Interviewer: The target is serine acetyltransferase from Loigolactobacillus rennini.

Target sequence: MRLDDQQQLIAQNQRLLQHLNTGRYNPAEIRQLLGELIGQHIASSVEVRLPFLTDFGGNIQLGQHIFINSNVMFADRGGIAVTDYVIIGPSVCLLTVNPHQKASIRLAKHAWLGAGALILPGVTIGRHAVVGAGAVVTKSVPPHTTVAGVPAKIVSQL

Starting minibinder: MSELERLLEHLRQLWRLDGGGSSAELMRIAPAAVARYEDLVGRTVSPEIKEEAIRRLKAEVDRS

A model of the two together, with the target as the first chain:
Amino acid sequence: MRLDDQQQLIAQNQRLLQHLNTGRYNPAEIRQLLGELIGQHIASSVEVRLPFLTDFGGNIQLGQHIFINSNVMFADRGGIAVTDYVIIGPSVCLLTVNPHQKASIRLAKHAWLGAGALILPGVTIGRHAVVGAGAVVTKSVPPHTTVAGVPAKIVSQL
Amino acid sequence: MSELERLLEHLRQLWRLDGGGSSAELMRIAPAAVARYEDLVGRTVSPEIKEEAIRRLKAEVDRS
């Protein structure tokens, strides 16, 4: 994609995002508009609270039975995959780009992200992992593992 | 421990880590938290036990 075309897509997505976040919509309408933004059909089992935030929108994949609370930021230029039964608390930030790297984030089945967690580029949150509220996750979290703190450290494992 | 006690402890730990503030938020996400428990343990929990565990946690949250 040419740089000019990418900039036009970003501008279009930001206008659509502004309409989504300022309008009065029922849940089905929210899913419809979000589906247009991210280029994917959004399953009826997905619930998204507003505002929904992204700096791109084109590299997000959502599974089924997902809950995305208010004010979650998808910085998705490096790719973000959210699989089935993931719970994302309010004000979570998913960052796939920084000055040094562009790397995808994956949230595996039943991952649970507490309010205000910050997930850095290239991190996988494993199946049944829990990220405590306010944690800064710099490294992938194994399945069935709970992390918390800044930087996040393992606080329990199955 | 009983199934009720296991489920209730699971919900308590998850709620503490979630950072949630109100029992309204708890009630919204509690079904997801129960589904997570069921997948973890590989079995379904009776509706009566689910309702009681959620009721007890809501009561604890309302008191705090």

All structures and binding outcomes here are computed predictions, not measurements.

Does the binder with L17R+R36D bind more tightly or more loosely than our baseline, the starting design?

Designer: Far more loosely, by prediction. Binder L17 rests against target V130, G132 and T146, while binder R36 hydrogen-bonds to the target backbone at H110 and H128. The mutant cannot be placed reliably, and neither replacement can be blamed alone.

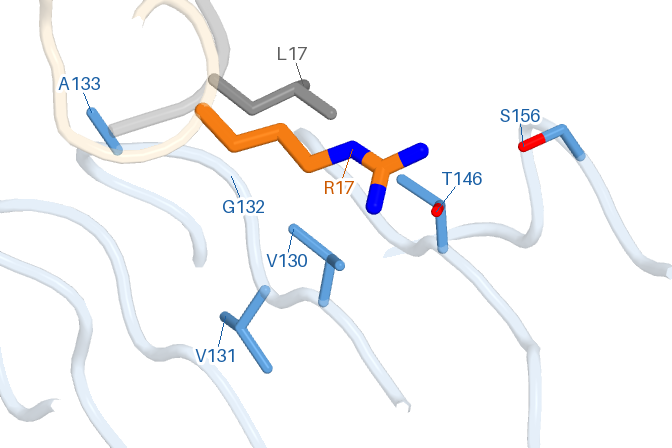
L17R overlaid on the baseline pose, with the old side chain gray, the new one orange, and target residues including V130, G132 and T146 blue. In every panel, a dashed line is a polar contact in that particular model; a bond that most other predictions lack is treated as absent in the text.

Interviewer: Is R28F beneficial, detrimental or neutral?

Designer: Detrimental, as modelled. Binder R28 forms a salt bridge with target E47, touches F67 and sits near the like-charged R49. Phenylalanine lies against the same residues but cannot pair with the charge of E47. The baseline stays.

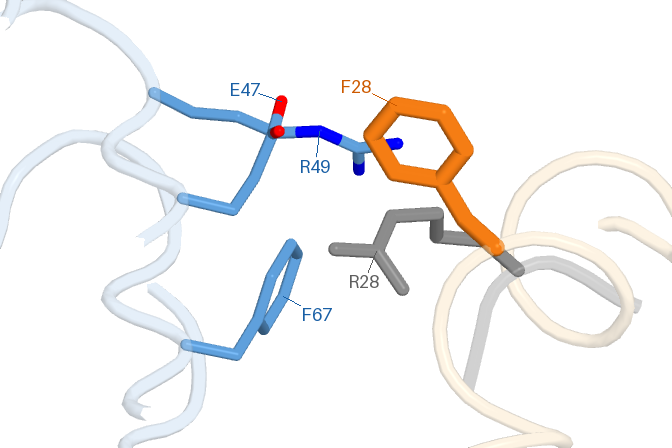
R28F beside target E47, R49 and F67.

Interviewer: Does R28A raise binding?

Designer: It doesn't; predicted binding is flat, so R28 stays. Alanine retains only the contact with target F67. The salt bridge therefore seems dispensable, perhaps offset by repulsion from target R49, and phenylalanine's problem may be its bulk.

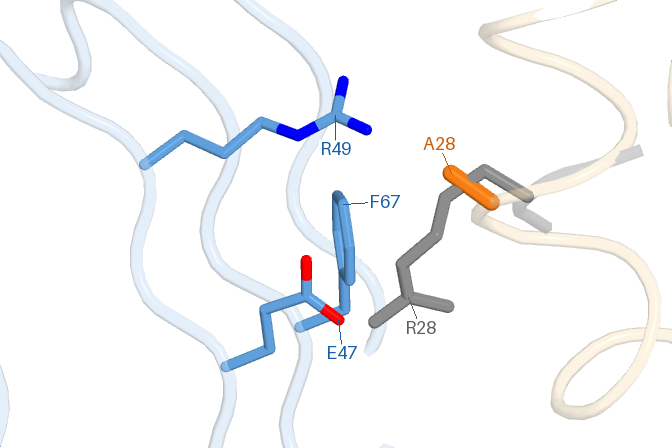
R28A beside target E47, R49 and F67.

Interviewer: Weaker or stronger with L40I?

Designer: Neither, in the prediction. Binder L40 touches target H128 and L158, whereas isoleucine reaches only H128. That L158 contact apparently matters little, and the baseline is unchanged.

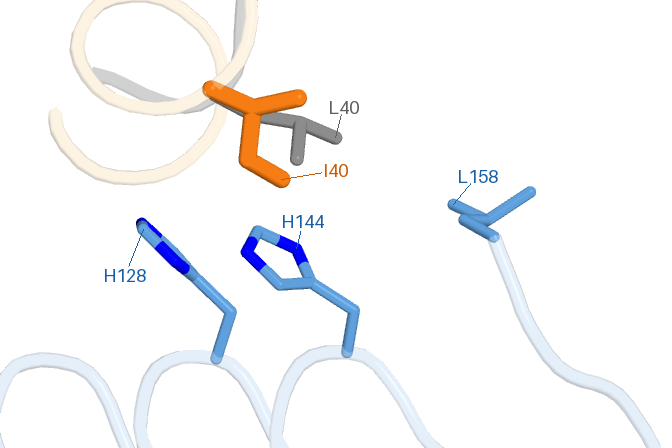
L40I near target H128, H144 and L158.

Interviewer: Does the L17K mutant hold on more tightly or more loosely?

Designer: It is expected to bind about as well, and isn't adopted. Lysine keeps leucine's contacts with target V130, G132 and T146, and the backbone hydrogen bond to A133. Its long hydrocarbon stem probably stands in for leucine.

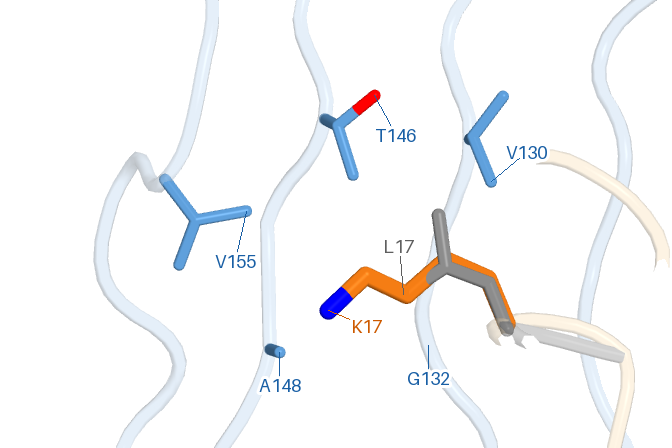
L17K near target V130, G132 and T146.

Interviewer: How would you label L14R+D39E?

Designer: Strongly detrimental in the prediction, with no dependable bound arrangement. Binder L14 lies against target W112 and V130, while binder D39 pairs with target R127 and hydrogen-bonds to H128. A charge on that hydrophobic patch could be costly, but the longer acid may contribute too.

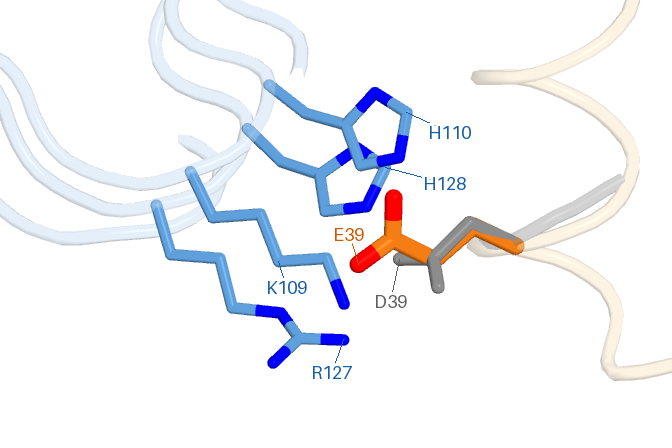
D39E overlaid on the baseline pose near target H110, R127 and H128.

Interviewer: Say whether L14A raises binding.

Designer: It doesn't; it sharply lowers predicted binding and leaves the binder's placement uncertain. Alanine is probably too short to cover target W112 and V130, which suggests that binder L14 is a hydrophobic anchor for the first helix.

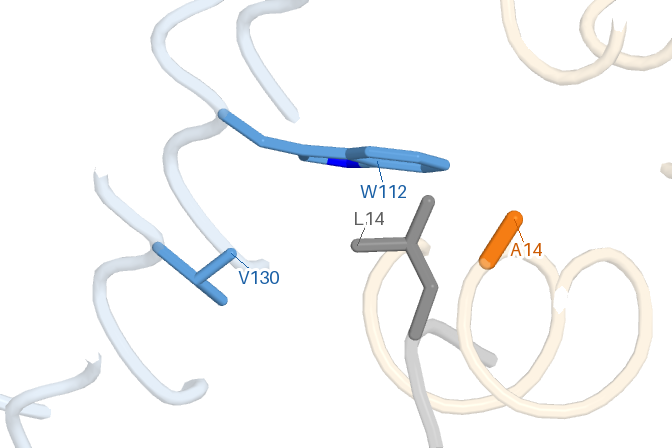
L14A beside target W112 and V130.

Interviewer: Is the binder weaker or stronger with L17I?

Designer: Weaker, as computed. Isoleucine preserves the contacts with target V130, T146 and A133 but loses G132. Branching close to the backbone may fit this spot less well than the shapes of leucine and lysine.

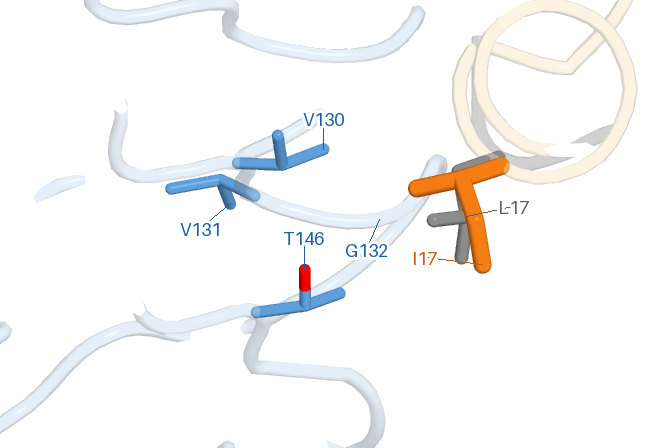
L17I near target V130, G132 and T146.

Interviewer: Does D18E+L40I make binding tighter or looser?

Designer: Much looser, the prediction says, and no trustworthy complex emerges. Binder D18 touches and hydrogen-bonds to target W112, while its backbone bonds to A115. Since L40I alone is tolerated, suspicion falls on glutamate's extra length, though a combined effect is possible.

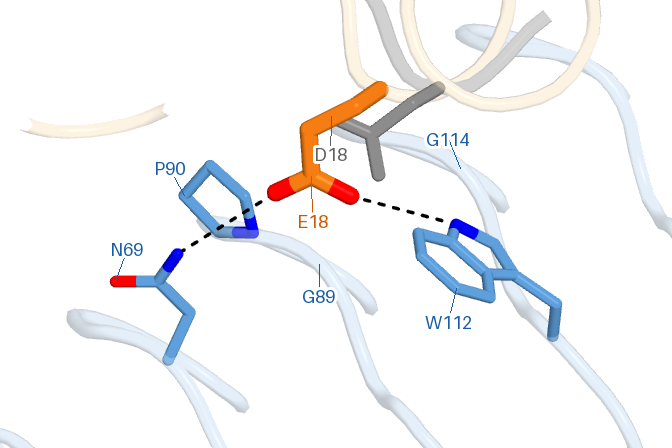
D18E near target N69, P90 and W112.

Interviewer: Choose a label for A35R+R36N.

Designer: Neutral, as modelled, so neither is kept. Binder position 35 only grazes the target before and after. Asparagine at 36 retains the hydrogen bond to target H110's backbone but gives up H128, and binder R28 loses target E47 and F67 while gaining R49. These contacts don't explain why the mutant holds up.

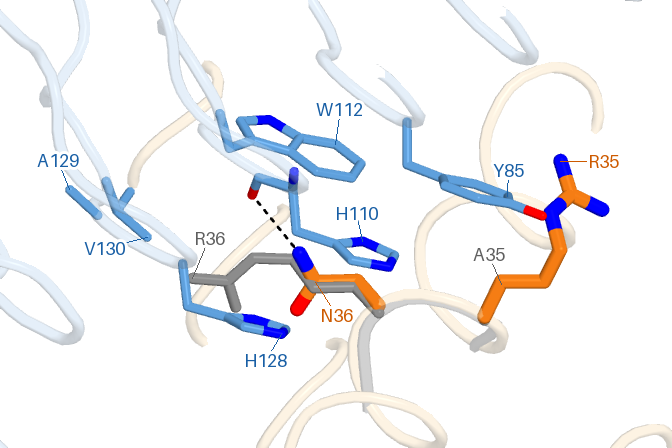
A35R+R36N near target Y85, H110 and H128.

Interviewer: Does R28W improve binding?

Designer: It doesn't; it lowers computed binding. Tryptophan trades the salt bridge with target E47 for a hydrogen bond and lies against R49 and F67. With phenylalanine also unfavorable and alanine tolerated, large rings seem ill suited here.

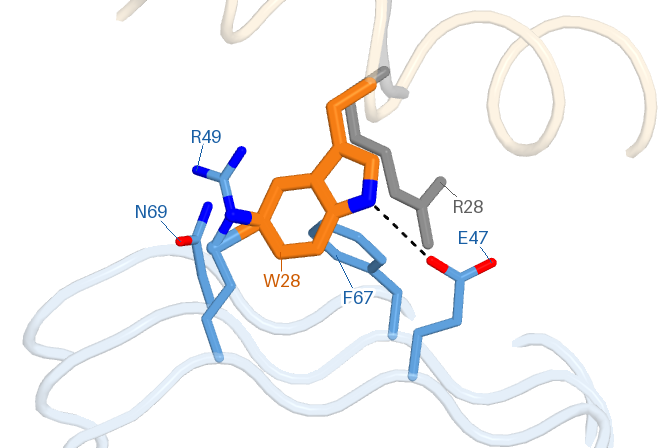
R28W beside target E47, R49 and F67.

Interviewer: Weaker or stronger with D18P+R36G?

Designer: Far weaker, by prediction. Proline still touches target W112 but cannot hydrogen-bond to it, and glycine all but loses target H110 and H128. Binder L14, L17 and R28 also shed contacts. Both replacements tend to destabilize helices, which may add to the damage.

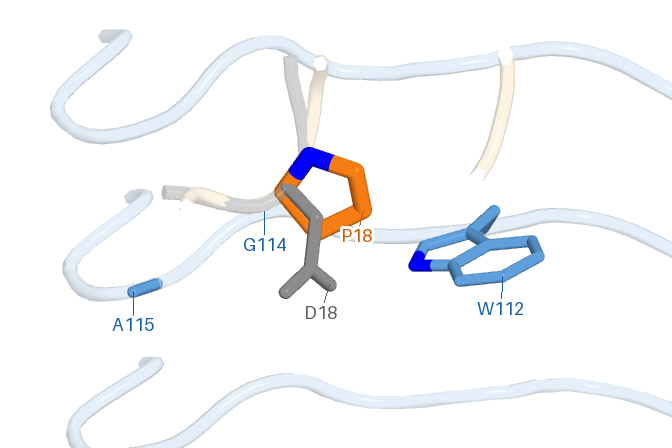
D18P near target W112, G114 and A115.

Interviewer: Is binding tighter or looser with R36Q+L40W?

Designer: It is predicted to be much looser, with no reliable docking position. Binder R36 and L40 both lean on target H128. Glutamine may not reproduce arginine's contacts, and tryptophan may crowd the site, but their effects can't be separated.

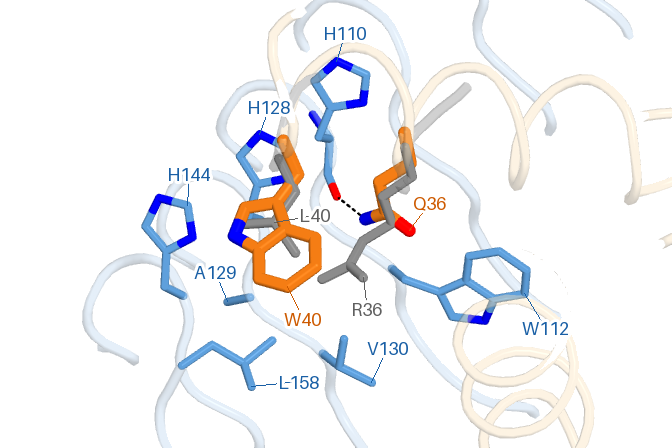
R36Q+L40W near target H110, H128 and L158.

Interviewer: Which label fits R36L?

Designer: Severely detrimental, as computed, and the bound geometry is unresolved. Leucine's side chain cannot make arginine's hydrogen bonds to the target backbone at H110 and H128, and it has less reach. Hydrophobicity alone appears insufficient here.

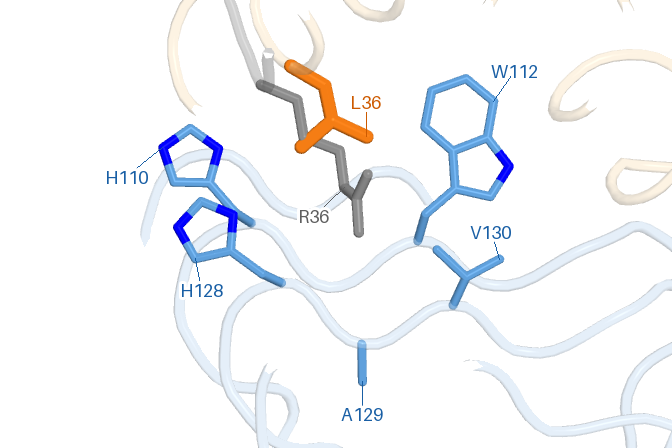
R36L near target H110, W112 and H128.

Interviewer: Does A33F+L40E raise binding?

Designer: No, predicted binding falls steeply, without a credible complex. Binder A33 sits against target W112, where a ring may not fit. Glutamate puts a charge where binder L40 meets target H128 and L158. Either could be responsible.

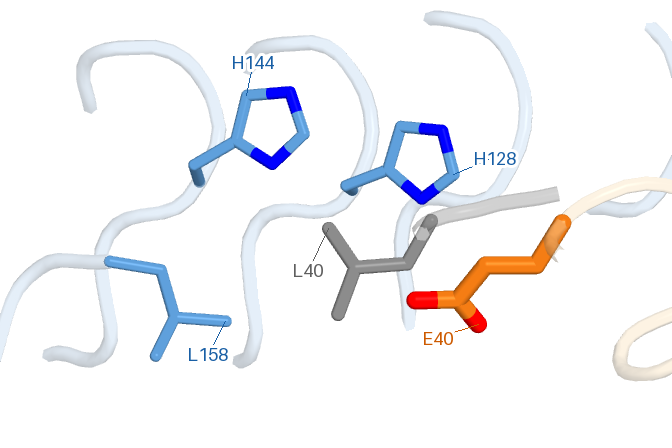
L40E near target H128, H144 and L158.

Interviewer: Weaker or stronger with D18L+A32V?

Designer: Weaker, in the model. Leucine at 18 touches target I87 but abandons aspartate's bonds to W112 and A115. Valine at 32 adds target Y85 to alanine's I87 contact. Binder L17 switches its backbone bond from target A133 to A115, and binder L14 loses target V130, suggesting that the first helix slips. The starting design remains the baseline.

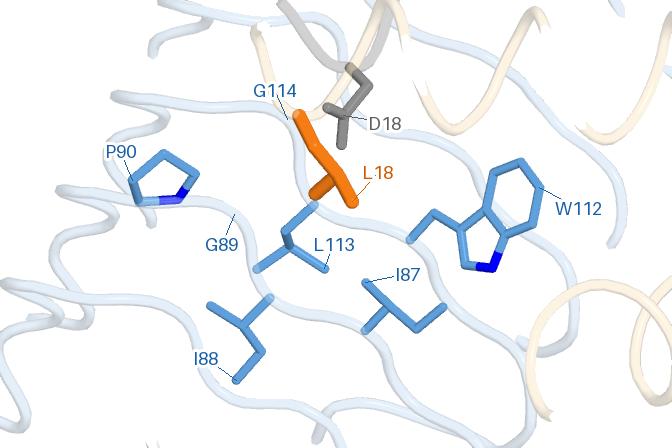
D18L near target I87, P90 and W112.

Interviewer: Does the A32Y+R36F mutant bind more tightly or more loosely?

Designer: More tightly, by prediction, and it becomes the baseline. Where alanine touches only target I87, tyrosine also reaches F67 and W112. Phenylalanine gives up arginine's side-chain hydrogen bonds but stays against target H110 and H128, adding W112, V130 and L158. The binder backbone at 36 and 40 now hydrogen-bonds to target H128. Broad rings on the second helix plausibly cover this aromatic, hydrophobic surface better, though neither replacement can take the credit alone.

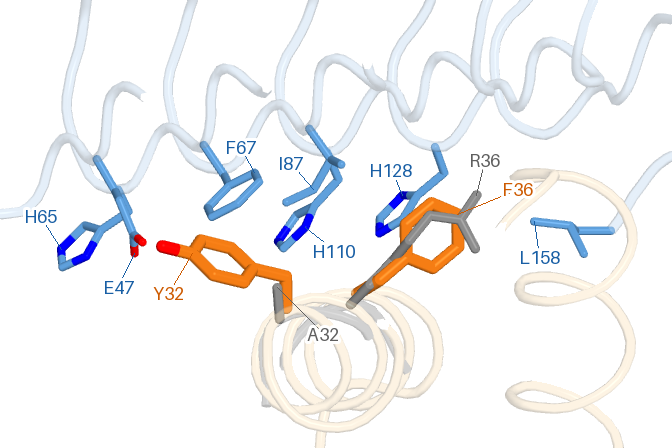
A32Y+R36F near target F67, I87, H110, H128 and L158.

Interviewer: On that baseline, is D18Y beneficial, detrimental or neutral?

Designer: Beneficial, as modelled, and it is carried forward. Tyrosine loses aspartate's hydrogen bond to target W112 but still touches it and keeps the backbone bond to A115. It also spreads over target I87, G89 and P90 and hydrogen-bonds to N69. Target W112 now bonds to binder L14's backbone and parts from binder Y32. A ring with a polar tip may supply a mix of coverage and hydrogen bonding that glutamate, proline and leucine cannot.

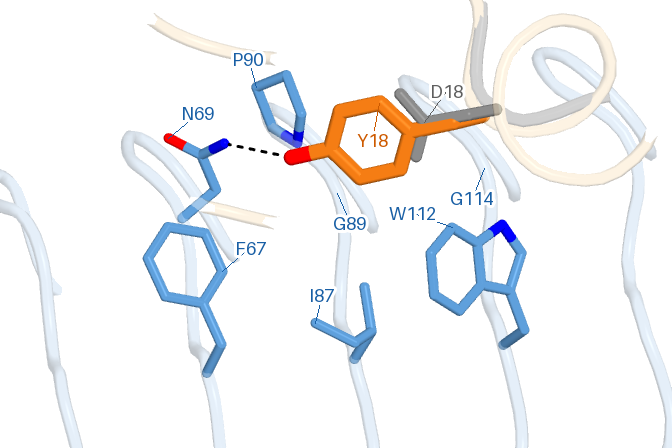
D18Y near target N69, I87, G89, P90 and W112.

Interviewer: Which design is best overall?

Designer: The one carrying D18Y+A32Y+R36F. It is predicted to bind far better than the start, with a confidently modelled interface.

Final sequence: MSELERLLEHLRQLWRLYGGGSSAELMRIAPYAVAFYEDLVGRTVSPEIKEEAIRRLKAEVDRS

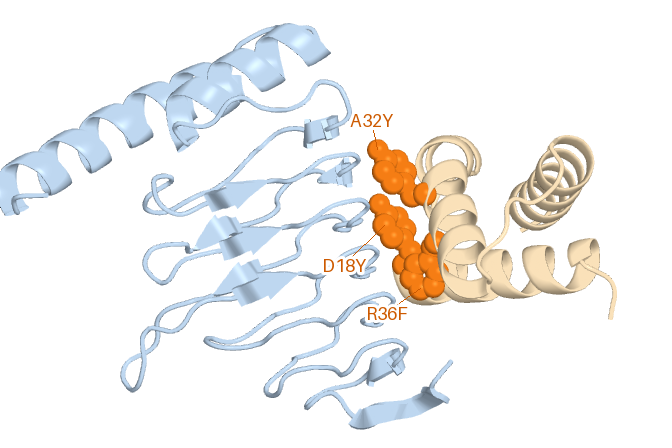
The final complex, with the target pale blue, the binder pale orange, and binder side chains Y18, Y32 and F36 as orange spheres.

Interviewer: What does this target want from a binder?

Designer: The predictions favor broad hydrophobic and aromatic coverage around target I87, W112 and V130, supported by hydrogen bonds. On the binder's first helix, that means leucine at 14, leucine or lysine at 17, and tyrosine at 18, with backbone bonds to target A133 and A115 intact.

On the second helix, they favor Y32 and F36 together, with leucine or isoleucine at 40. Binder I29 and the small A33 sit against target W112, while binder E25 and D39 form salt bridges, although no mutant isolates their contributions.

The predictions argue against alanine at binder position 14, isoleucine at 17, large rings at 28 and leucine at 36. Charges at 14 or 40, bulk at 33, and helix breakers at 18 or 36 also look risky, but that evidence comes only from paired replacements.